Q: The target is the LpdD-like chaperone-like domain-containing protein from Methanocella.

Target sequence: MNSQIVLEKSAGRLTVRLSATRIGPDLLVVISGGAAHIGAVGAGNTCSGLASSSVITMPGHRDDRIAKDAAELLAKKFDCNCVVVVGVHYDDITPQEIKDVMIMSNSLISEMEEALRTAE

Starting minibinder: SALNVDVSQFPDFMLFAFLDYLLQHIQGNISPEARAETIADIREMIEQFPEDKQREARQMLEDSIAEIEAN

All structures and binding effects here are computed, and would need experiments to confirm them.

The binder's loop residue Val5 rests against target Lys99. Would Val5 to Tyr be considered affinity-maturing?

A: No, it sharply erodes predicted affinity. No reliable bound arrangement emerges, perhaps because the loop cannot accommodate so large a ring.

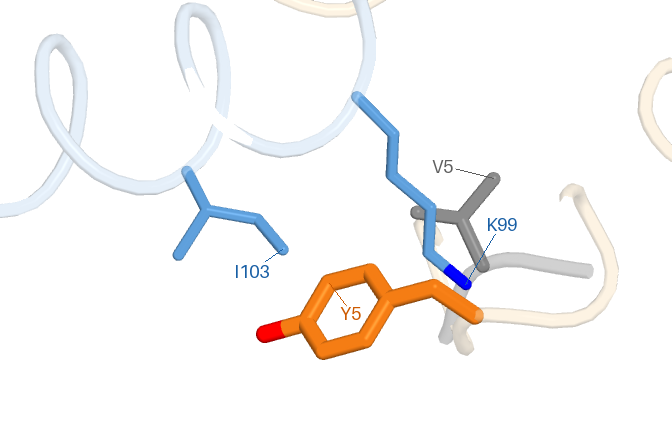
Val5 to Tyr near target Lys99 and Ile103, with the old side chain gray, the new one orange and target residues blue. Each close-up shows one of several predicted models, with close polar atoms joined by dashes; the text goes by what most predictions agree on, which may be fewer bonds.

Q: His25, in the binder's first helix, hydrogen-bonds to the backbone of target Ile93 and touches Pro95 and Ile98. Is it correct that His25 to Tyr outperforms the parent sequence?

A: Correct, it is predicted to, and becomes the new parent. Tyr25 keeps only the Pro95 contact. Aromatic rings pair well with proline, which may outweigh the lost hydrogen bond.

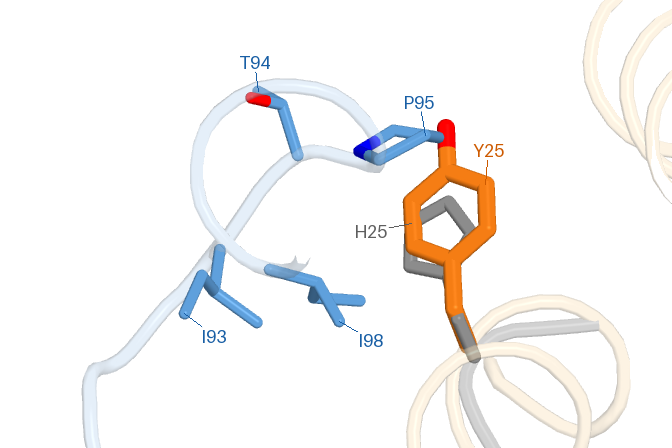
His25 to Tyr beside target Ile93, Pro95 and Ile98.

Q: Binder Gln9 makes a backbone hydrogen bond to target Asn106, Phe16 lies against target Arg65, and Glu67 grazes target Arg62. Up, down or flat: how do Gln9 to Leu, Phe16 to Lys and Glu67 to Ala together affect binding?

A: Down, as modelled. Leu9 retains the bond, Lys16 still meets Arg65, and Ala67 has no lasting contact. Adding positive charge and removing negative charge near arginines may hurt, but no swap is isolated.

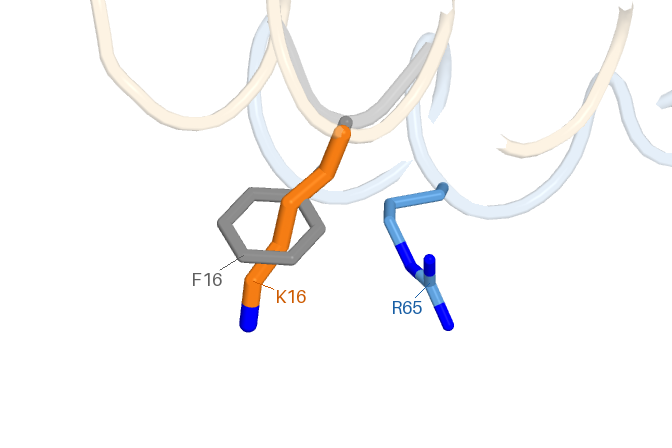
Phe16 to Lys beside target Arg65.

Q: I need a binder at least as good as the parent. Its first-helix Met14 touches target Met102, Ser105 and Asn106. Does Met14 to Glu clear that bar?

A: No, it is predicted to fall short. Glu14 reaches only Asn106, and a carboxylate probably suits the greasy Met102 poorly.

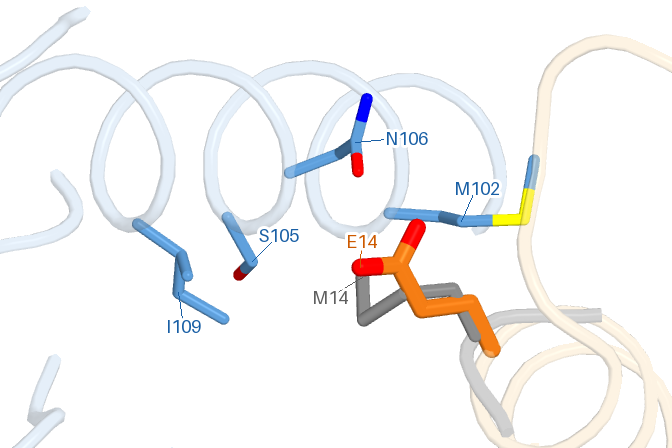
Met14 to Glu near target Met102, Ser105 and Asn106.

Q: Ala2, at the binder's tip, makes a backbone hydrogen bond to target Lys99. Would ordering Ala2 to Glu give me a better binder?

A: No, a worse one is expected. The bond survives, so the contacts leave this unexplained.

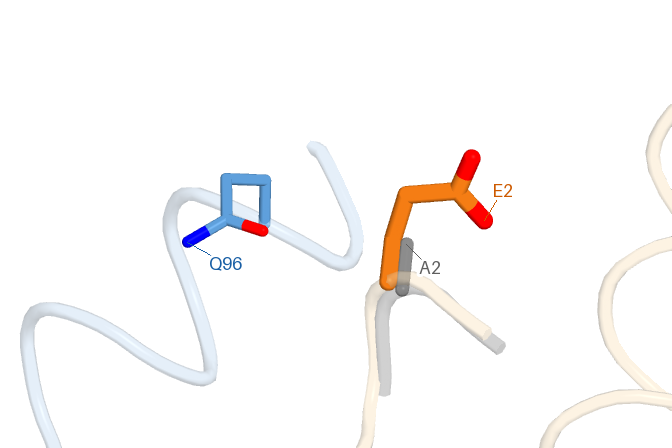
Ala2 to Glu near target Gln96.

Q: Tyr21, in the binder's first helix, hydrogen-bonds to target Asp63 and touches Ile66, Ile98 and Met102. Does Tyr21 to Glu mature affinity?

A: No, predicted affinity stays flat, and Tyr21 remains. Glu21 keeps only the Ile98 contact and sits near the like-charged Asp63. These changes look costly and do not account for the tie.

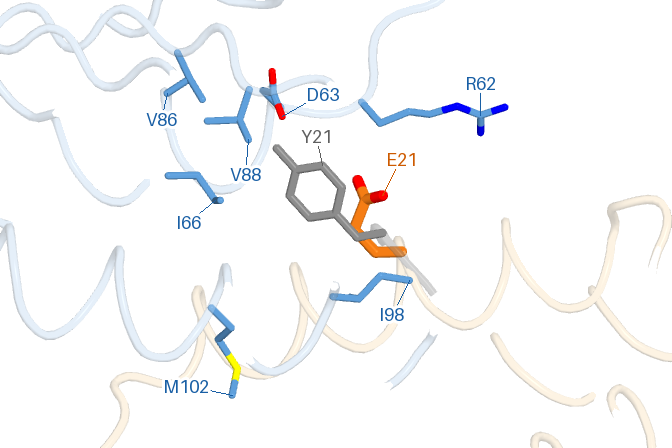
Tyr21 to Glu among target Asp63, Ile66, Ile98 and Met102.

Q: Binder Leu22 touches target Pro95 and Ile98, Gln24 meets target Arg62, and Glu56 forms a salt bridge with target Arg65. Is it correct that combining Leu22 to Arg, Gln24 to Glu and Glu56 to Arg outperforms the parent?

A: Incorrect; it underperforms badly in the prediction, with no dependable placement on the target. Charge on a hydrophobic patch and a reversed salt bridge are both plausible causes.

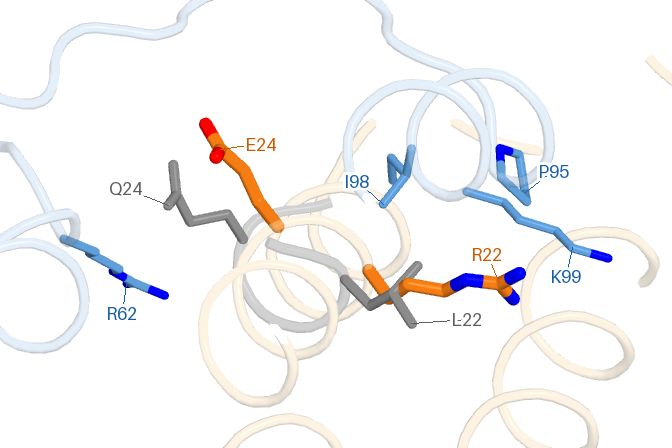
Leu22 to Arg and Gln24 to Glu near target Arg62, Pro95 and Ile98.

Q: Up, down or flat for binder Leu22 to Ile alone, at that same contact with target Pro95 and Ile98?

A: Far down, by prediction. Ile22 touches both, but binder Leu3 leaves Pro95 and binder Asp20 loses its salt bridge to target Arg65. Branching close to the backbone may shift how the helix sits.

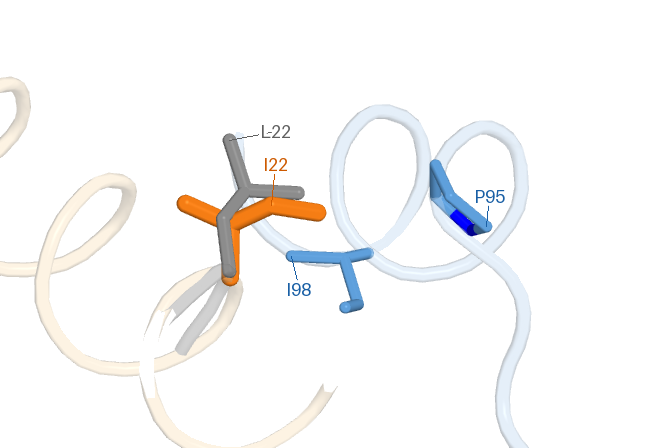
Leu22 to Ile against target Pro95 and Ile98.

Q: Binder Gln9 bonds through its backbone to target Asn106, Ala17 touches target Ile66, and Gln24 meets target Arg62. Does a variant with Gln9 to Glu, Ala17 to Ser and Gln24 to Glu at least match the parent?

A: Yes, it is predicted to surpass it, and all three swaps carry forward. Glu9 loses the bond and only brushes the target, Ser17 adds a hydrogen bond to Ile66's backbone, and Glu24 stays against Arg62. Binder Pro11 replaces Phe10 against Asn106. The new bond or added negative charge may help, but the credit cannot be divided.

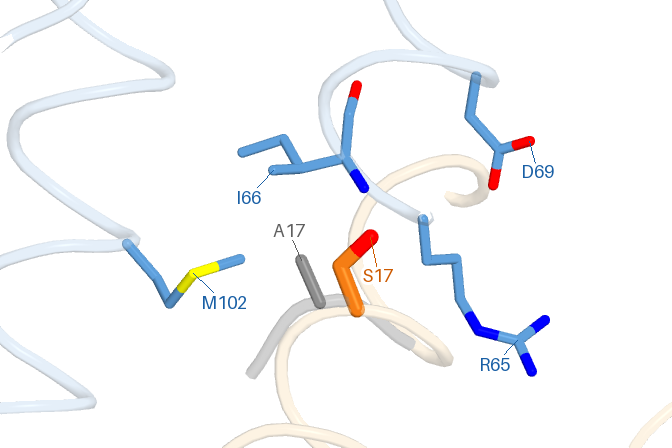
Ala17 to Ser near target Arg65, Ile66 and Asp69.

Q: The binder's loop residue Phe10 now lies on target Met102 and Ile103. Would ordering Phe10 to Leu get me a better binder?

A: Yes, a better one is predicted, and it becomes the parent. Leu10 keeps both contacts, while binder Asn4 and Asp6 gain backbone hydrogen bonds to target Gln96 and Lys99, respectively. The smaller side chain may let the loop settle closer.

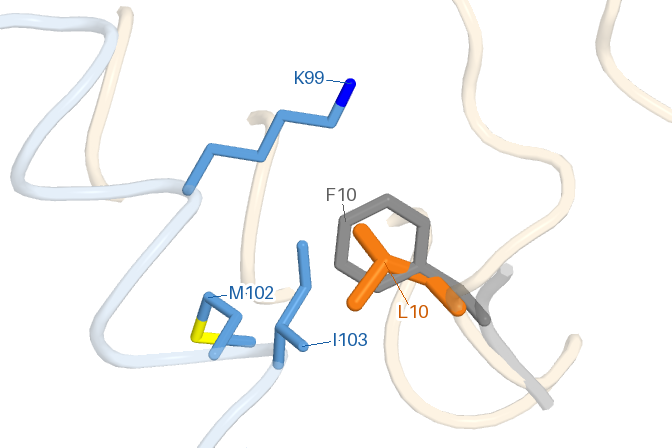
Phe10 to Leu beside target Lys99, Met102 and Ile103.

Q: Phe18, in the binder's first helix, spans target Ile98, Lys99 and Met102. Would Phe18 to Ile count as affinity-maturing?

A: No, computed affinity drops steeply. Ile18 reaches only Met102, and binder Asn4 loses its hydrogen bonds. The ring probably both fills this site and supports the neighboring loop.

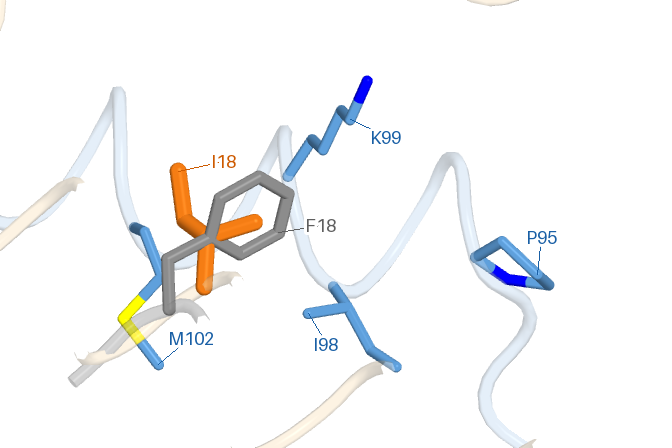
Phe18 to Ile near target Ile98, Lys99 and Met102.

Q: Binder Met14 now touches target Ile66 as well as Met102, Ser105 and Asn106. Is it correct that Met14 to Gly beats the parent?

A: Incorrect; it is predicted to do much worse. Gly14 hardly reaches Met102, and several loop contacts vanish. Together with the glutamate result, this suggests a need for a long, nonpolar side chain. Glycine may also loosen the helix.

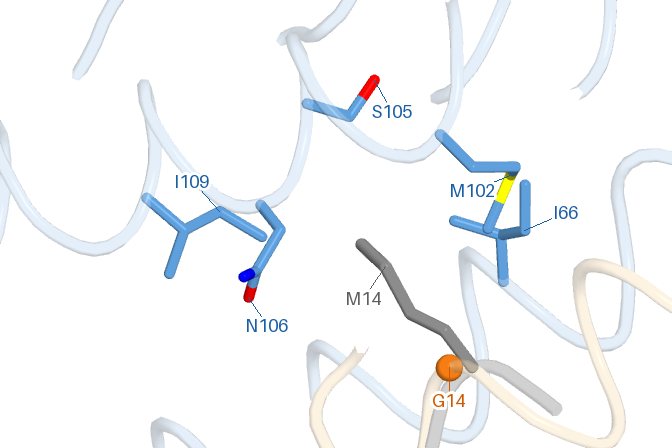
Met14 to Gly near target Ile66, Met102, Ser105 and Asn106.

Q: Binder Ala2 now just skims target Gln96. Up, down or flat for Ala2 to Tyr?

A: Flat in the model, so Ala2 stays. Tyr2 makes the same faint contact, and its ring seemingly finds nothing to grip.

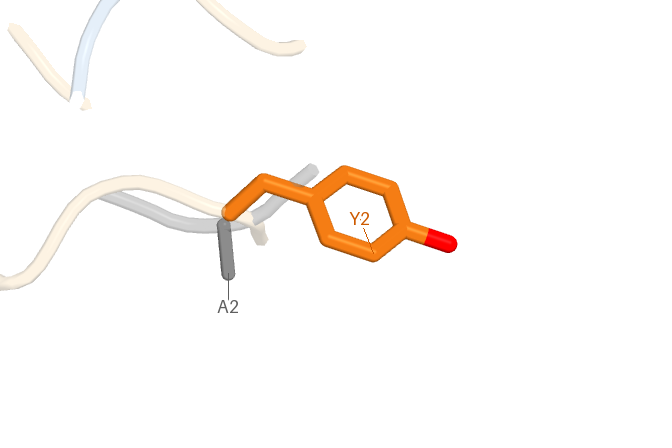
Ala2 to Tyr, with no target residue close enough to draw.

Q: Binder Leu10 touches target Met102 and Ile103, Ser17 touches and hydrogen-bonds to target Ile66, and second-helix Thr38 grazes target Pro95. Do Leu10 to Trp, Ser17 to Gln and Thr38 to Leu together keep me at least level with the parent?

A: No, the prediction falls far short. Trp10 keeps both contacts, Gln17 bonds to the backbones of target Arg62, Arg65 and Ile66, and Leu38 settles on Pro95. Yet binder Leu3 loses its hold on the target. The combined bulk may displace the loop, though no single swap can be blamed.

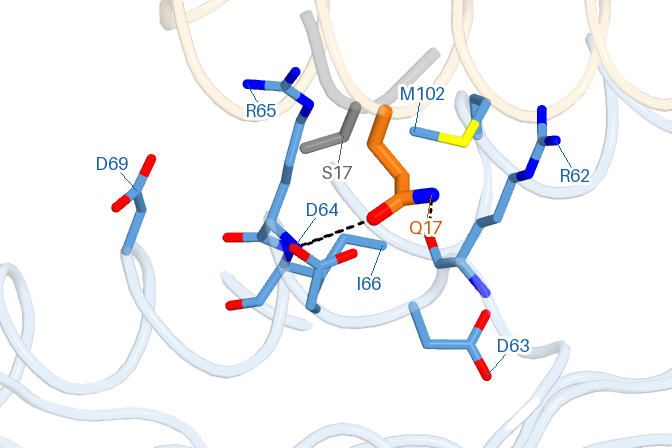
Ser17 to Gln among target Arg62, Asp63, Arg65 and Ile66.

Q: Binder Asp6 bonds through its backbone to target Lys99, Phe18 spans target Ile98, Lys99 and Met102, and third-helix Met60 brushes target Arg65. Would ordering Asp6 to Gln with Phe18 to Tyr and Met60 to Arg improve my binder?

A: No, expect a much worse one. Gln6 touches Lys99 without the bond, Tyr18 retains the ring's contacts, and Arg60 puts positive charge near Arg65. Repulsion, a loosened loop or a poorly placed hydroxyl could each contribute.

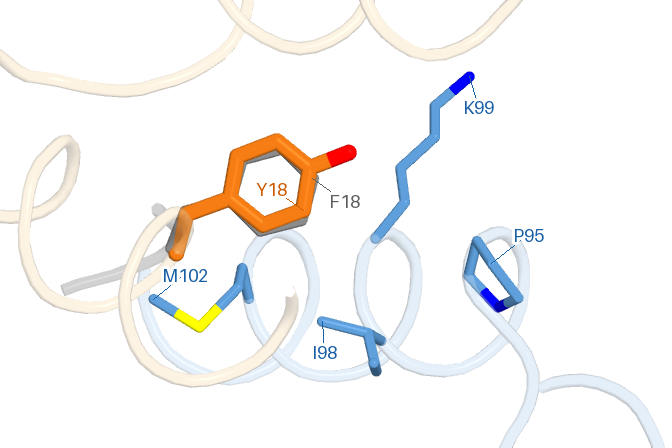
Phe18 to Tyr near target Ile98, Lys99 and Met102.

Q: The binder's loop residue Asn4 makes backbone hydrogen bonds to target Gln96 and Lys99. Is Asn4 to Asp affinity-maturing?

A: No, modelled affinity holds steady, and Asn4 stays. Asp4 keeps both bonds and adds a salt bridge to Lys99. If exposed to water, such a pair may be worth little.

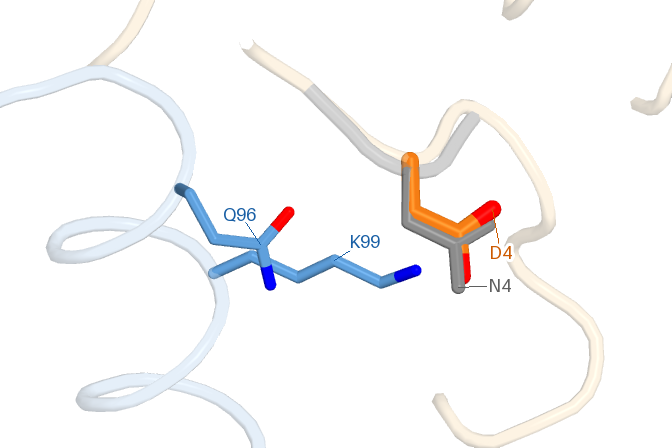
Asn4 to Asp beside target Gln96 and Lys99.

Q: Glu24, in the binder's first helix, rests against target Arg62. Is it correct that Glu24 to Asp outperforms the parent?

A: Incorrect; predicted performance is on par, and Glu24 is kept. Asp24 forms a salt bridge with Arg62, but aspartate's weaker liking for helices may offset it.

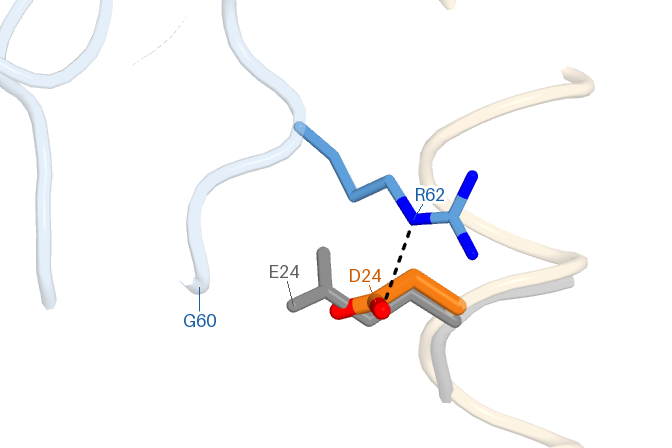
Glu24 to Asp near target Gly60 and Arg62.

Q: Up, down or flat for binder Phe18 to Asn, where the ring covers target Ile98, Lys99 and Met102?

A: Steeply down in the prediction, with no trustworthy complex. A small polar group presumably cannot cover a surface that even isoleucine fails to span.

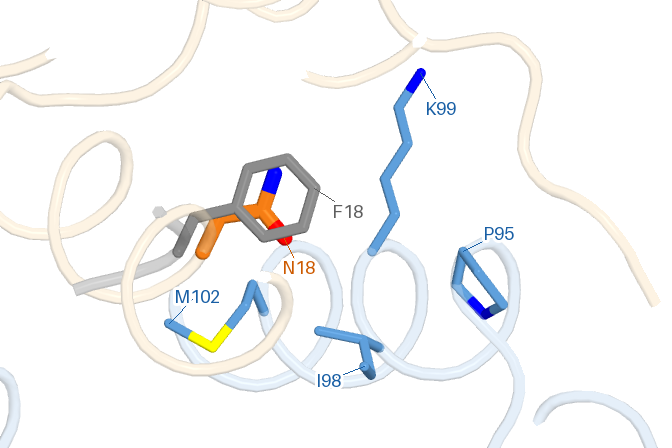
Phe18 to Asn near target Ile98, Lys99 and Met102.

Q: Which design comes out best, and what does this target want?

A: The best carries Gln9 to Glu, Phe10 to Leu, Ala17 to Ser, Gln24 to Glu and His25 to Tyr. It is predicted to bind far better than the start, with a confidently modelled interface.

Final sequence: SALNVDVSELPDFMLFSFLDYLLEYIQGNISPEARAETIADIREMIEQFPEDKQREARQMLEDSIAEIEAN

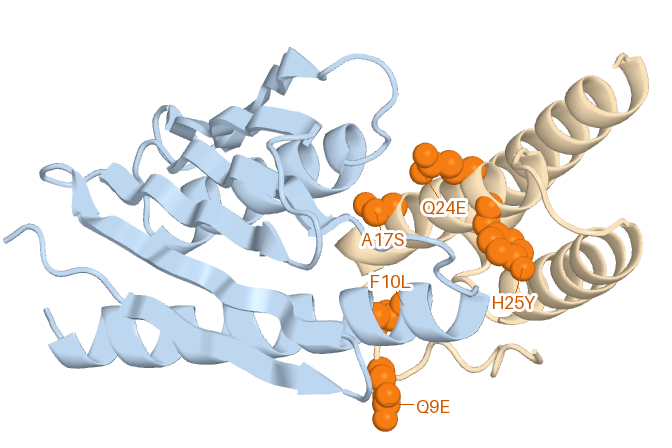
The final complex, with the target pale blue, the binder pale orange and side chains that differ from the start as orange spheres.

The predictions favor a hydrophobic helix face against the target's stretch from Pro95 to Asn106. On the binder, that means long, nonpolar Met14, aromatic Phe18, leucine rather than isoleucine at 22, and Tyr25 against the proline. Binder Tyr21 makes broad contacts, yet tolerates glutamate.

They also favor leucine over phenylalanine at binder position 10, with the preceding loop lying close to target Gln96 and Lys99. Small Ser17 and acidic Glu24 accompany a gain, though neither is shown to cause it alone.

The computed results argue against shrinking or polarizing binder positions 14 and 18, tyrosine at 5 and glutamate at 2. More tentatively, they discourage positive charge near target Arg65. Extra salt bridges from binder positions 4 and 24 bring no predicted benefit.